# Substitutions in a nanobody directed at a Clostridium phage-related transcriptional regulator

The starting design is a 124-residue nanobody that sits with all three CDR loops against the C-terminal part of its target, a phage-related transcriptional regulator from Clostridium. All structures and outcomes here are computational predictions, and none comes from an assay.

Target sequence: MLGENLKRIRKNKRMSTRELARECNMCNSIISNIESGKSKNPTIDTVKKLAKALNVSIDELVEL

Starting design: EVQLVESGGGLVQPGGSLRLSCAASGFTIDEYHMSWVRQAPGKGLEWVAVILSGTDIIDYVDSVKGRFTISRDNAKKSLYLQMNSLRAEDTAVYYCARIKRGYTYGETLQIDVRGQGTLVTVSS

Predicted complex (target, then binder):
């Protein structure tokens, strides 16, 4: 699940949602909505930005 | 053994529609990013659409946005490309492709497995 994976990876990197949002140049609410499951299918551009900021593959973010 | 088999190609007039199908075997289709790529006569491969593993996160090359729709049916182990409002420049051999693991934010899609292709000809 993208939201669960994002939260886990972000916390492992010791980043707040605000820090990650700043790194990705996006609103904090975008991160919060993905992590909560309110946004299940963000754009691939959003996923790429998250992967870059967290230094992980897109595979790791979306894996089941 | 891993196989992808495309079907649904043919000759169609401009403005027409075609639906391409891809039957996958030997792997769980939802566990891989899947893509349609095409090769126009005398050209290299061009990615057309991608759907990410385990999600409905989808992207298209700009030239087909609003006209083409990728979809996946996990129960039927199939990938589809609905092509509407076809144009002459869409003429190509279309390939179903499984994307190599390790797709990263800065990389071109790297094909792991692809089928034999199905020819789409858009002509008056």

Numbering runs sequentially along each chain, without an antibody scheme. In CDR2, L52, I57 and D59 rest on target I44. Binder I57 also meets target N41 and P42, binder T55 covers target V62, and binder D56 makes a backbone hydrogen bond with target N41.

The target has its own D59, which is hydrogen-bonded to H33 in CDR1. From CDR3 it receives a salt bridge with R101 and backbone hydrogen bonds with G102 and Y103. Binder Y103 also lies against target I58, their backbones hydrogen-bonded, while binder Y105 spans target K48, A51 and K52.

## L52→N + G54→A

This mutant is disfavored by the calculation relative to the start. In CDR2, L52 lies on target I44 and G54 grazes target L64, whereas the mutant cannot be placed reliably. A polar amide may suit isoleucine poorly, though the added methyl at 54 could also matter.

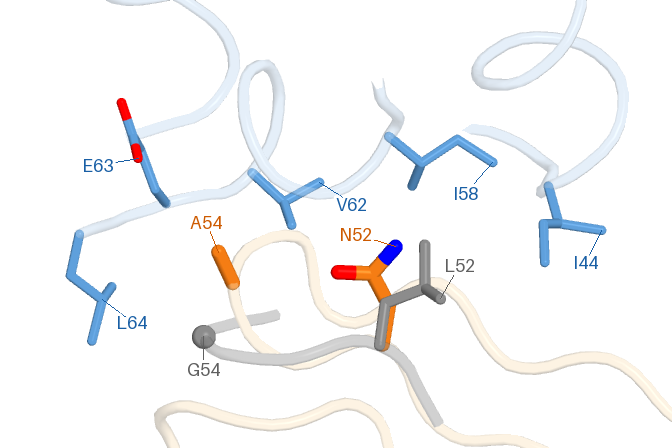
L52→N + G54→A laid onto the earlier pose near target I44 and L64, with old side chains gray, new ones orange and target residues blue. Here and below, any dashes link polar atoms that lie close in one sampled model; the text counts only contacts that most of the models share.

## D30→R + V50→F + D59→W

Computed binding stays about level, so the start remains the running best. Binder R30 and F50 turn glancing contacts into packing on target L64 and I44 respectively, and binder W59 keeps the aspartate's contact with I44. The additional bulk brings no net gain.

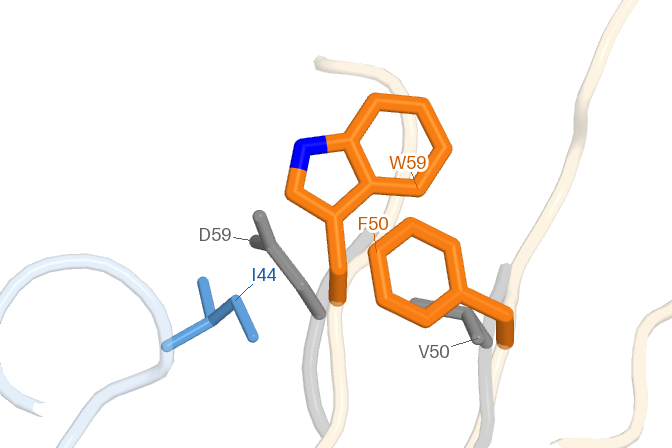
Binder D59→W + V50→F beside target I44.

## L52→Y + T104→A

With these substitutions, computed binding goes down. No dependable pose emerges once the leucine on target I44 and the CDR3 threonine brushing target I58 are replaced. Tyrosine may be too large for the leucine's place, but its effect is not isolated.

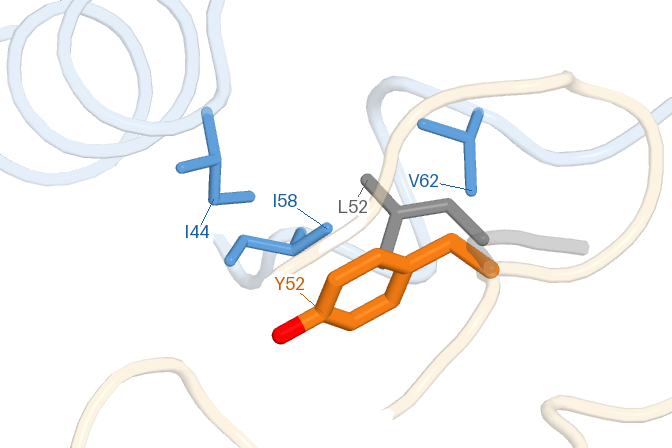
L52→Y among target I44, I58 and V62.

## L52→S + S53→D + Y103→F

The calculation disfavors this mutant and leaves its placement uncertain. Serine offers target I44 less nonpolar surface than leucine, and aspartate brings negative charge near target V62 and its acidic neighbor E63. Either could hurt, as could removing the hydroxyl from the tyrosine on target I58.

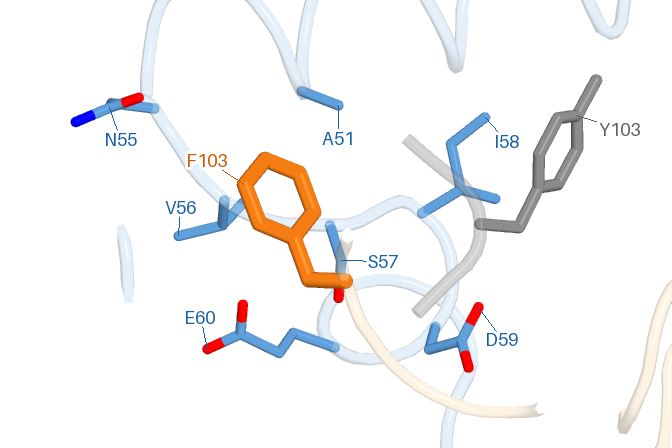
Y103→F superimposed on the earlier pose, near target I58 and D59.

## Y103→N + Y105→W

Computed binding falls when both CDR3 tyrosines change. The original rings lie on target I58 and the helix bearing target K48, but the mutant's contacts are unresolved. Asparagine plausibly covers the hydrophobic isoleucine less well than a ring does.

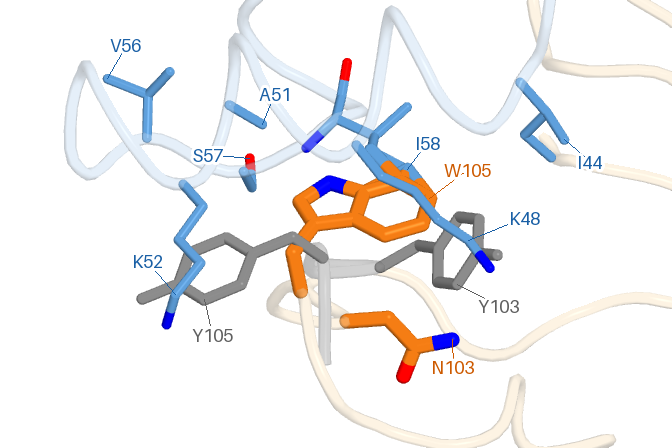
Y103→N + Y105→W with target K48, A51, K52 and I58.

## L52→N + Y103→D + Y105→D

This combination is also disfavored by the calculation. Three side chains that rest on target I44, I58 and the K48 helix become small and polar, and no clear pose remains. Any attraction between the aspartates and target lysines apparently fails to repay the lost packing.

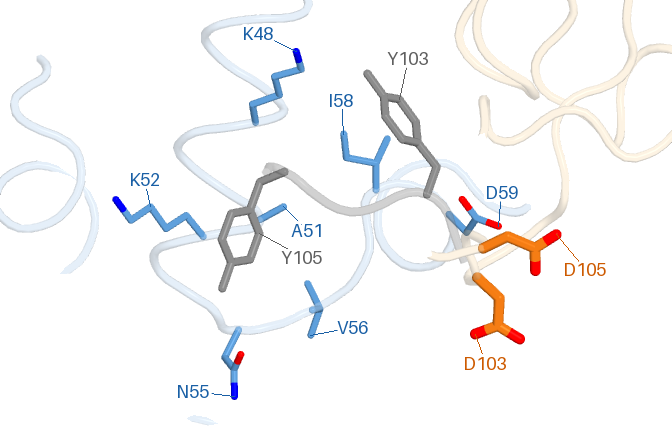
Y103→D + Y105→D laid onto the earlier pose beside target K48, K52 and I58.

## H33→I + Y105→W + Q110→A

The calculation is indifferent to this mutant, which is not kept. Binder position 33 trades its hydrogen bond to target D59 for packing on target I58, W105 settles on target I44 and K48, and L52 gains target I58 and V62. Position 110 has no steady contact either way. Tolerance of W105 here points tentatively to Y103→N as the liability in their earlier pairing.

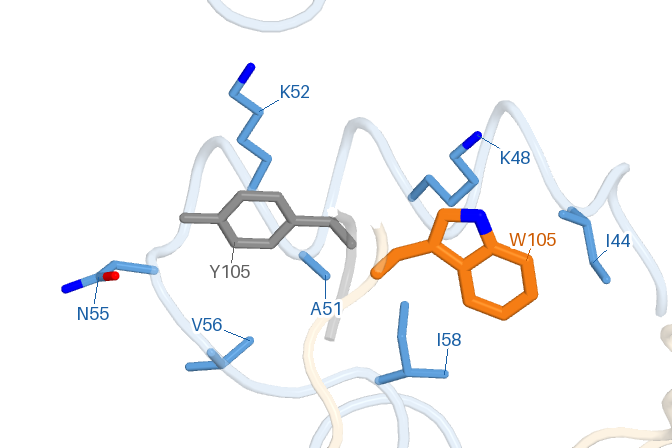
Y105→W beside target I44 and K48.

## S53→T + G54→E

Computed binding drops with this CDR2 pair. The original residues only skim target V62 and L64, and the mutant has no trustworthy pose. Both mutants lacking binder G54 fare worse, so the loop may need glycine's flexibility, although neither tests it alone.

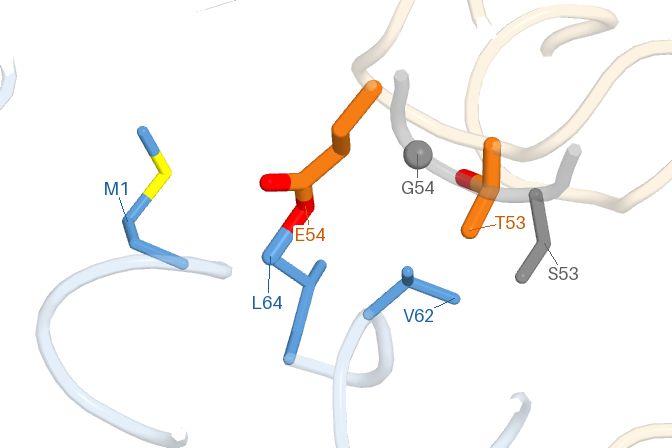
S53→T + G54→E near target M1, V62 and L64.

## E31→N + S53→K + D56→N

This mutant is favored by the calculation and becomes the running best. Where serine only grazes target V62, K53 lies along it and forms a salt bridge with target E63. Binder N31 newly reaches target L64, and N56 adds packing to the backbone hydrogen bond with target N41. Removing two acids and adding a base plausibly suits the target's acidic C-terminus.

Elsewhere, binder I57 gains target V47, and binder D59 forms a salt bridge with target K48. Binder Y103 gains target I44 as L52 loses it, but gives up its hydrogen bonds to target I58 and D59.

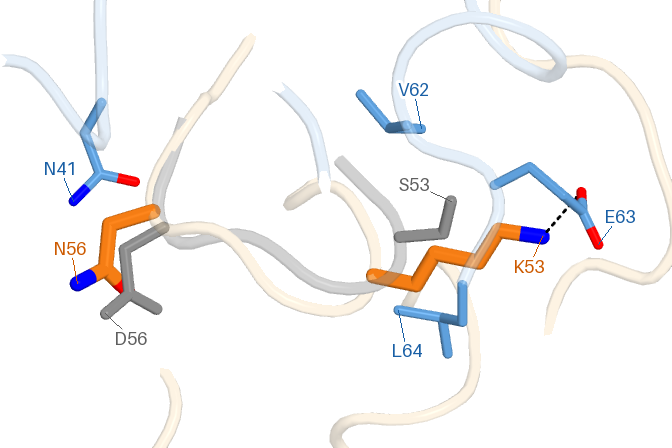
S53→K + D56→N with target N41, V62, E63 and L64.

## H33→F + I58→K

Computed binding goes up, and both substitutions are carried forward. In CDR1, F33 exchanges histidine's hydrogen bond to target D59 for packing on that residue and target V62, while binder L52 regains target I44. Binder position 58 remains marginal to I44, so the nonpolar ring is the likelier contributor, though it is not tested separately.

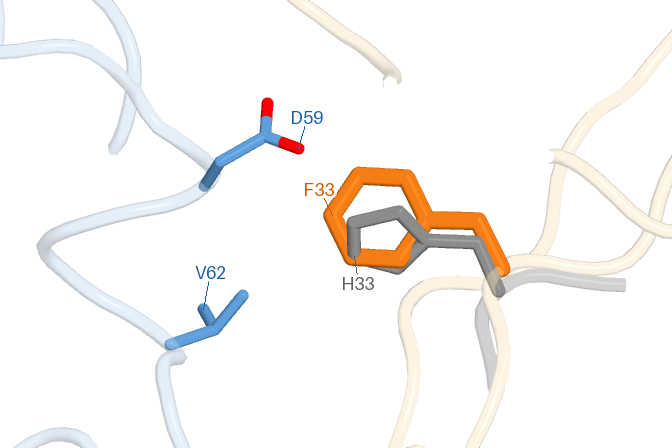
H33→F against target D59 and V62.

## T55→A + I57→Q + T104→K

The calculation strongly disfavors this mutant and finds no reliable placement. Glutamine puts an amide where isoleucine fits against target N41, P42 and I44, and alanine shortens the side chain on target V62. Binder T104 has no stable contact in the running best, which makes the CDR2 changes more suspect.

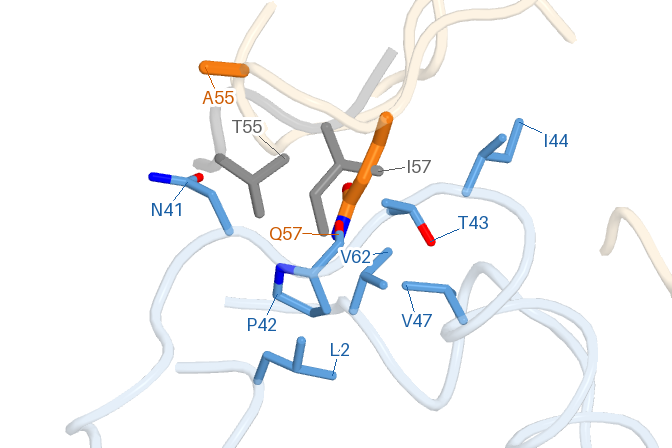
I57→Q + T55→A near target N41, P42, I44 and V62.

## D30→Y + Y105→K

Computed binding rises, making this mutant the running best. Neither binder position holds a steady contact before or after, Y105 having already lost its initial packing, so contacts do not explain the gain. A more positive binder might complement the nearby acidic residues of the target at longer range.

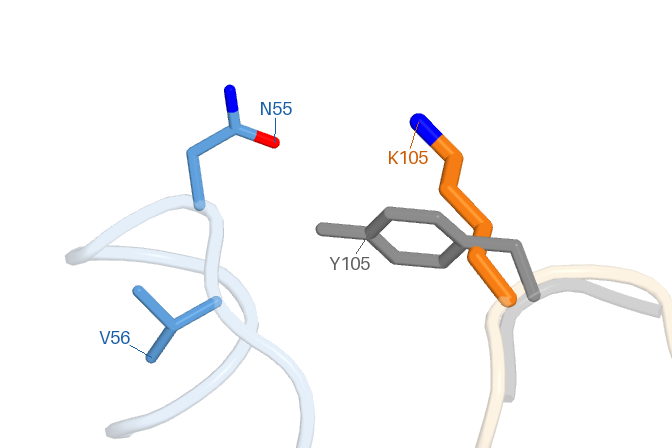
Y105→K near target N55 and V56.

## F33→Q + K53→A + N56→H

Here computed binding falls steeply. Binder Q33 merely brushes target D59, and A53 scarcely reaches target V62 and cannot pair with E63. Binder L52 also loses target I44 and I58, although H56 keeps the backbone hydrogen bond to target N41 and packs against it. Losing the ring and the lysine around V62 is the probable cost.

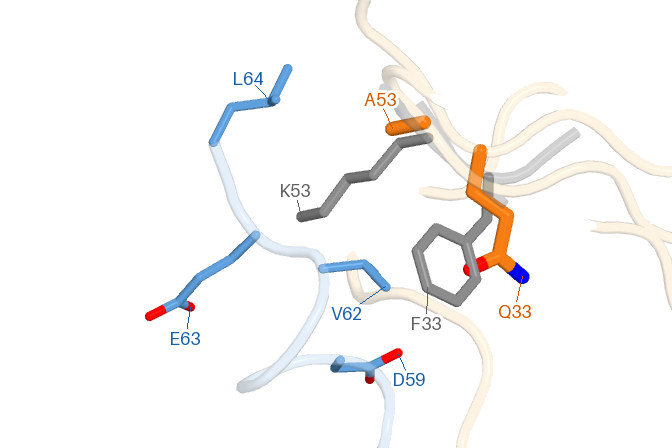
F33→Q + K53→A with target D59, V62 and E63.

## T104→D + G106→D

These CDR3 substitutions leave computed binding essentially unchanged and are not retained. Binder T104 only grazes target D59, and neither G106 nor the new aspartates engage the target steadily. These positions seem to tolerate acids, so net charge alone is a poor guide.

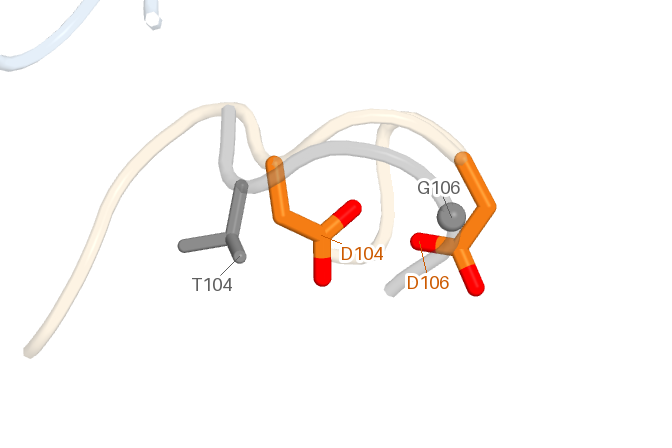
T104→D + G106→D, with no target residue close enough to draw.

## L52→Q + Y103→Q

This pair is heavily disfavored by the calculation. In the running best, L52 covers target I44 and I58, while Y103 lies on the same I58 and again has its backbone hydrogen bond to target D59. The mutant lacks a credible pose, consistent with amides being poor partners for these isoleucines.

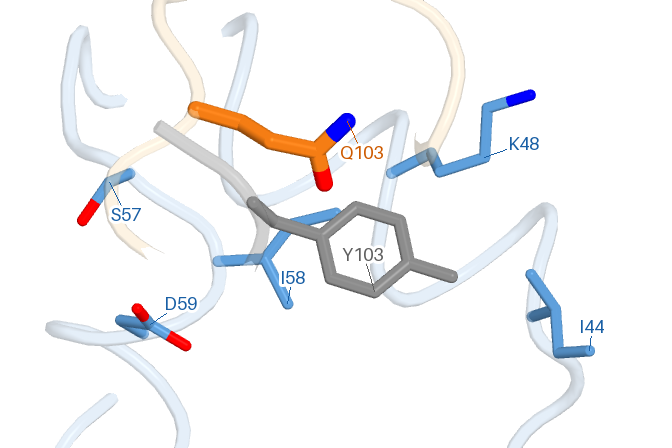
Y103→Q near target I44, I58 and D59.

## L52→H + I57→V

Computed binding goes down sharply, and the pose becomes uncertain. Histidine brings a polar ring to the leucine's place on target I44 and I58, while valine removes a carbon from the side chain on target N41, P42 and I44. The valine is the milder change, but their effects cannot be separated.

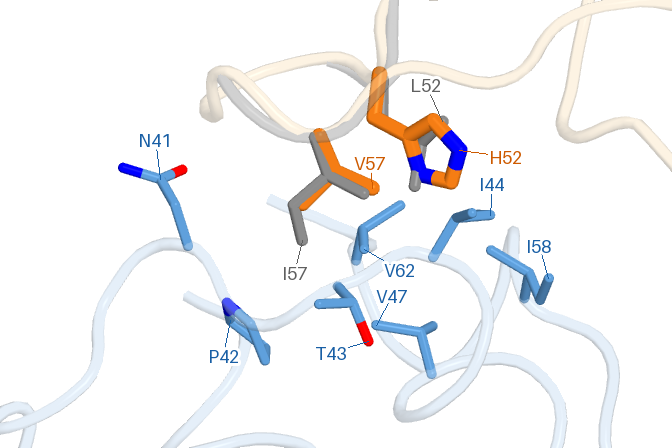
L52→H + I57→V overlaid on the earlier pose near target P42, I44 and I58.

## G102→E + T104→S

The calculation disfavors this CDR3 pair. Binder G102 makes a backbone hydrogen bond with target D59, whereas E102 only skims target I58 and D59, and S104 lacks even the threonine's light contact. Glutamate may repel the target aspartate or disturb a backbone shape that glycine allows.

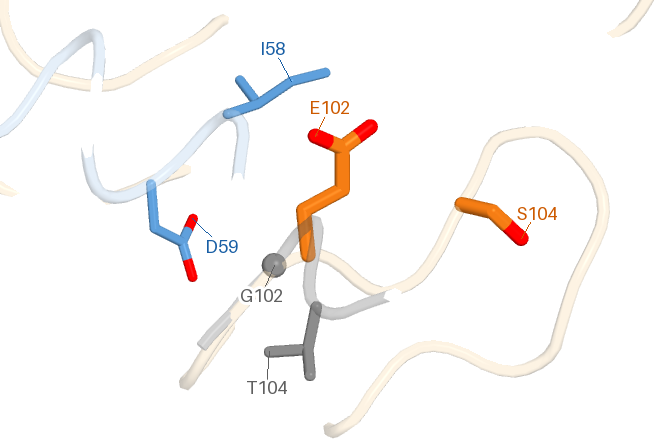
G102→E + T104→S beside target I58 and D59.

## N31→V + I57→S + K58→F

The calculation places this mutant far below the running best, with no settled pose. Beforehand, binder N31 rests on target L64, I57 spans target N41, P42 and I44, and binder K58 is peripheral. As with glutamine, a polar residue at 57 accompanies a large loss, suggesting that this site needs a sizeable hydrophobic side chain.

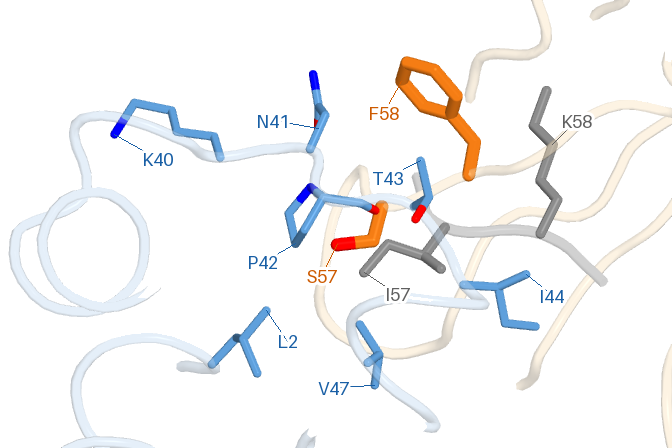
I57→S + K58→F near target N41, P42 and I44.

## K53→G + N56→D + R101→F

Computed binding drops by a wide margin, and the mutant cannot be positioned with confidence. Glycine can reproduce neither the lysine's packing on target V62 nor its salt bridge with target E63, a likely source of the loss. Aspartate at 56 supports the backbone bond to target N41 in the starting design, and binder R101 by now only brushes target D59, though either substitution could contribute.

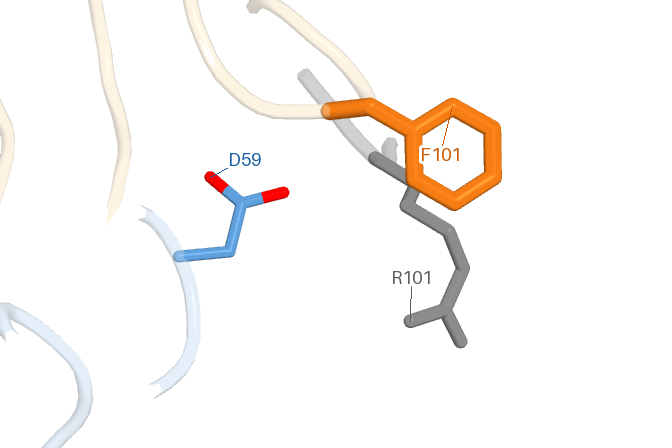
R101→F beside target D59.

## The final design and what the target wants

The best design overall carries D30→Y + E31→N + H33→F + S53→K + D56→N + I58→K + Y105→K. The calculation strongly favors it over the start, with moderate confidence in its interface.

Final design: EVQLVESGGGLVQPGGSLRLSCAASGFTIYNYFMSWVRQAPGKGLEWVAVILKGTNIKDYVDSVKGRFTISRDNAKKSLYLQMNSLRAEDTAVYYCARIKRGYTKGETLQIDVRGQGTLVTVSS

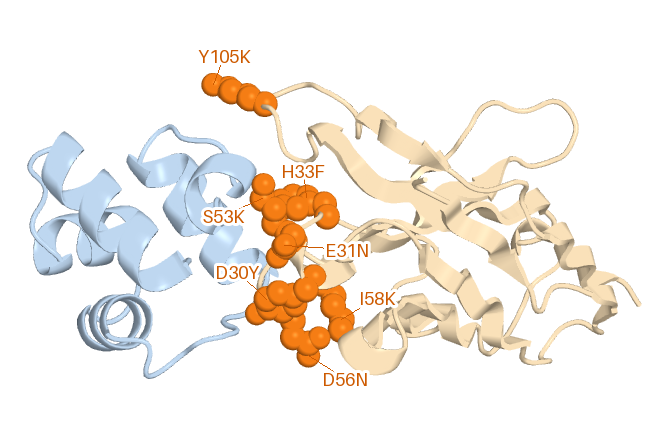
The final complex, with the target pale blue, the binder pale orange and side chains that differ from the start as orange spheres.

Because substitutions always come in groups, preferences at single positions are inferences. The predictions favor hydrophobic cover for target I44, I58 and V62: aliphatic side chains at binder L52 and I57, and aromatic rings at F33 and Y103, with T55 also resting on the valine. Around this patch, they favor a long, basic residue at binder 53 to pair with target E63, and glycine at 102 for its backbone bond to target D59. Binder N31, N56 and D59 complete the rim, meeting target L64, N41 and K48 respectively.

The predictions disfavor polar or oversized replacements for binder L52, polar ones for I57, amides or acids in place of Y103, and loss of G54 or G102. Short or acidic residues at 53 also accompany lower computed binding, whereas binder positions 30 and 104 to 106 appear more open to variation.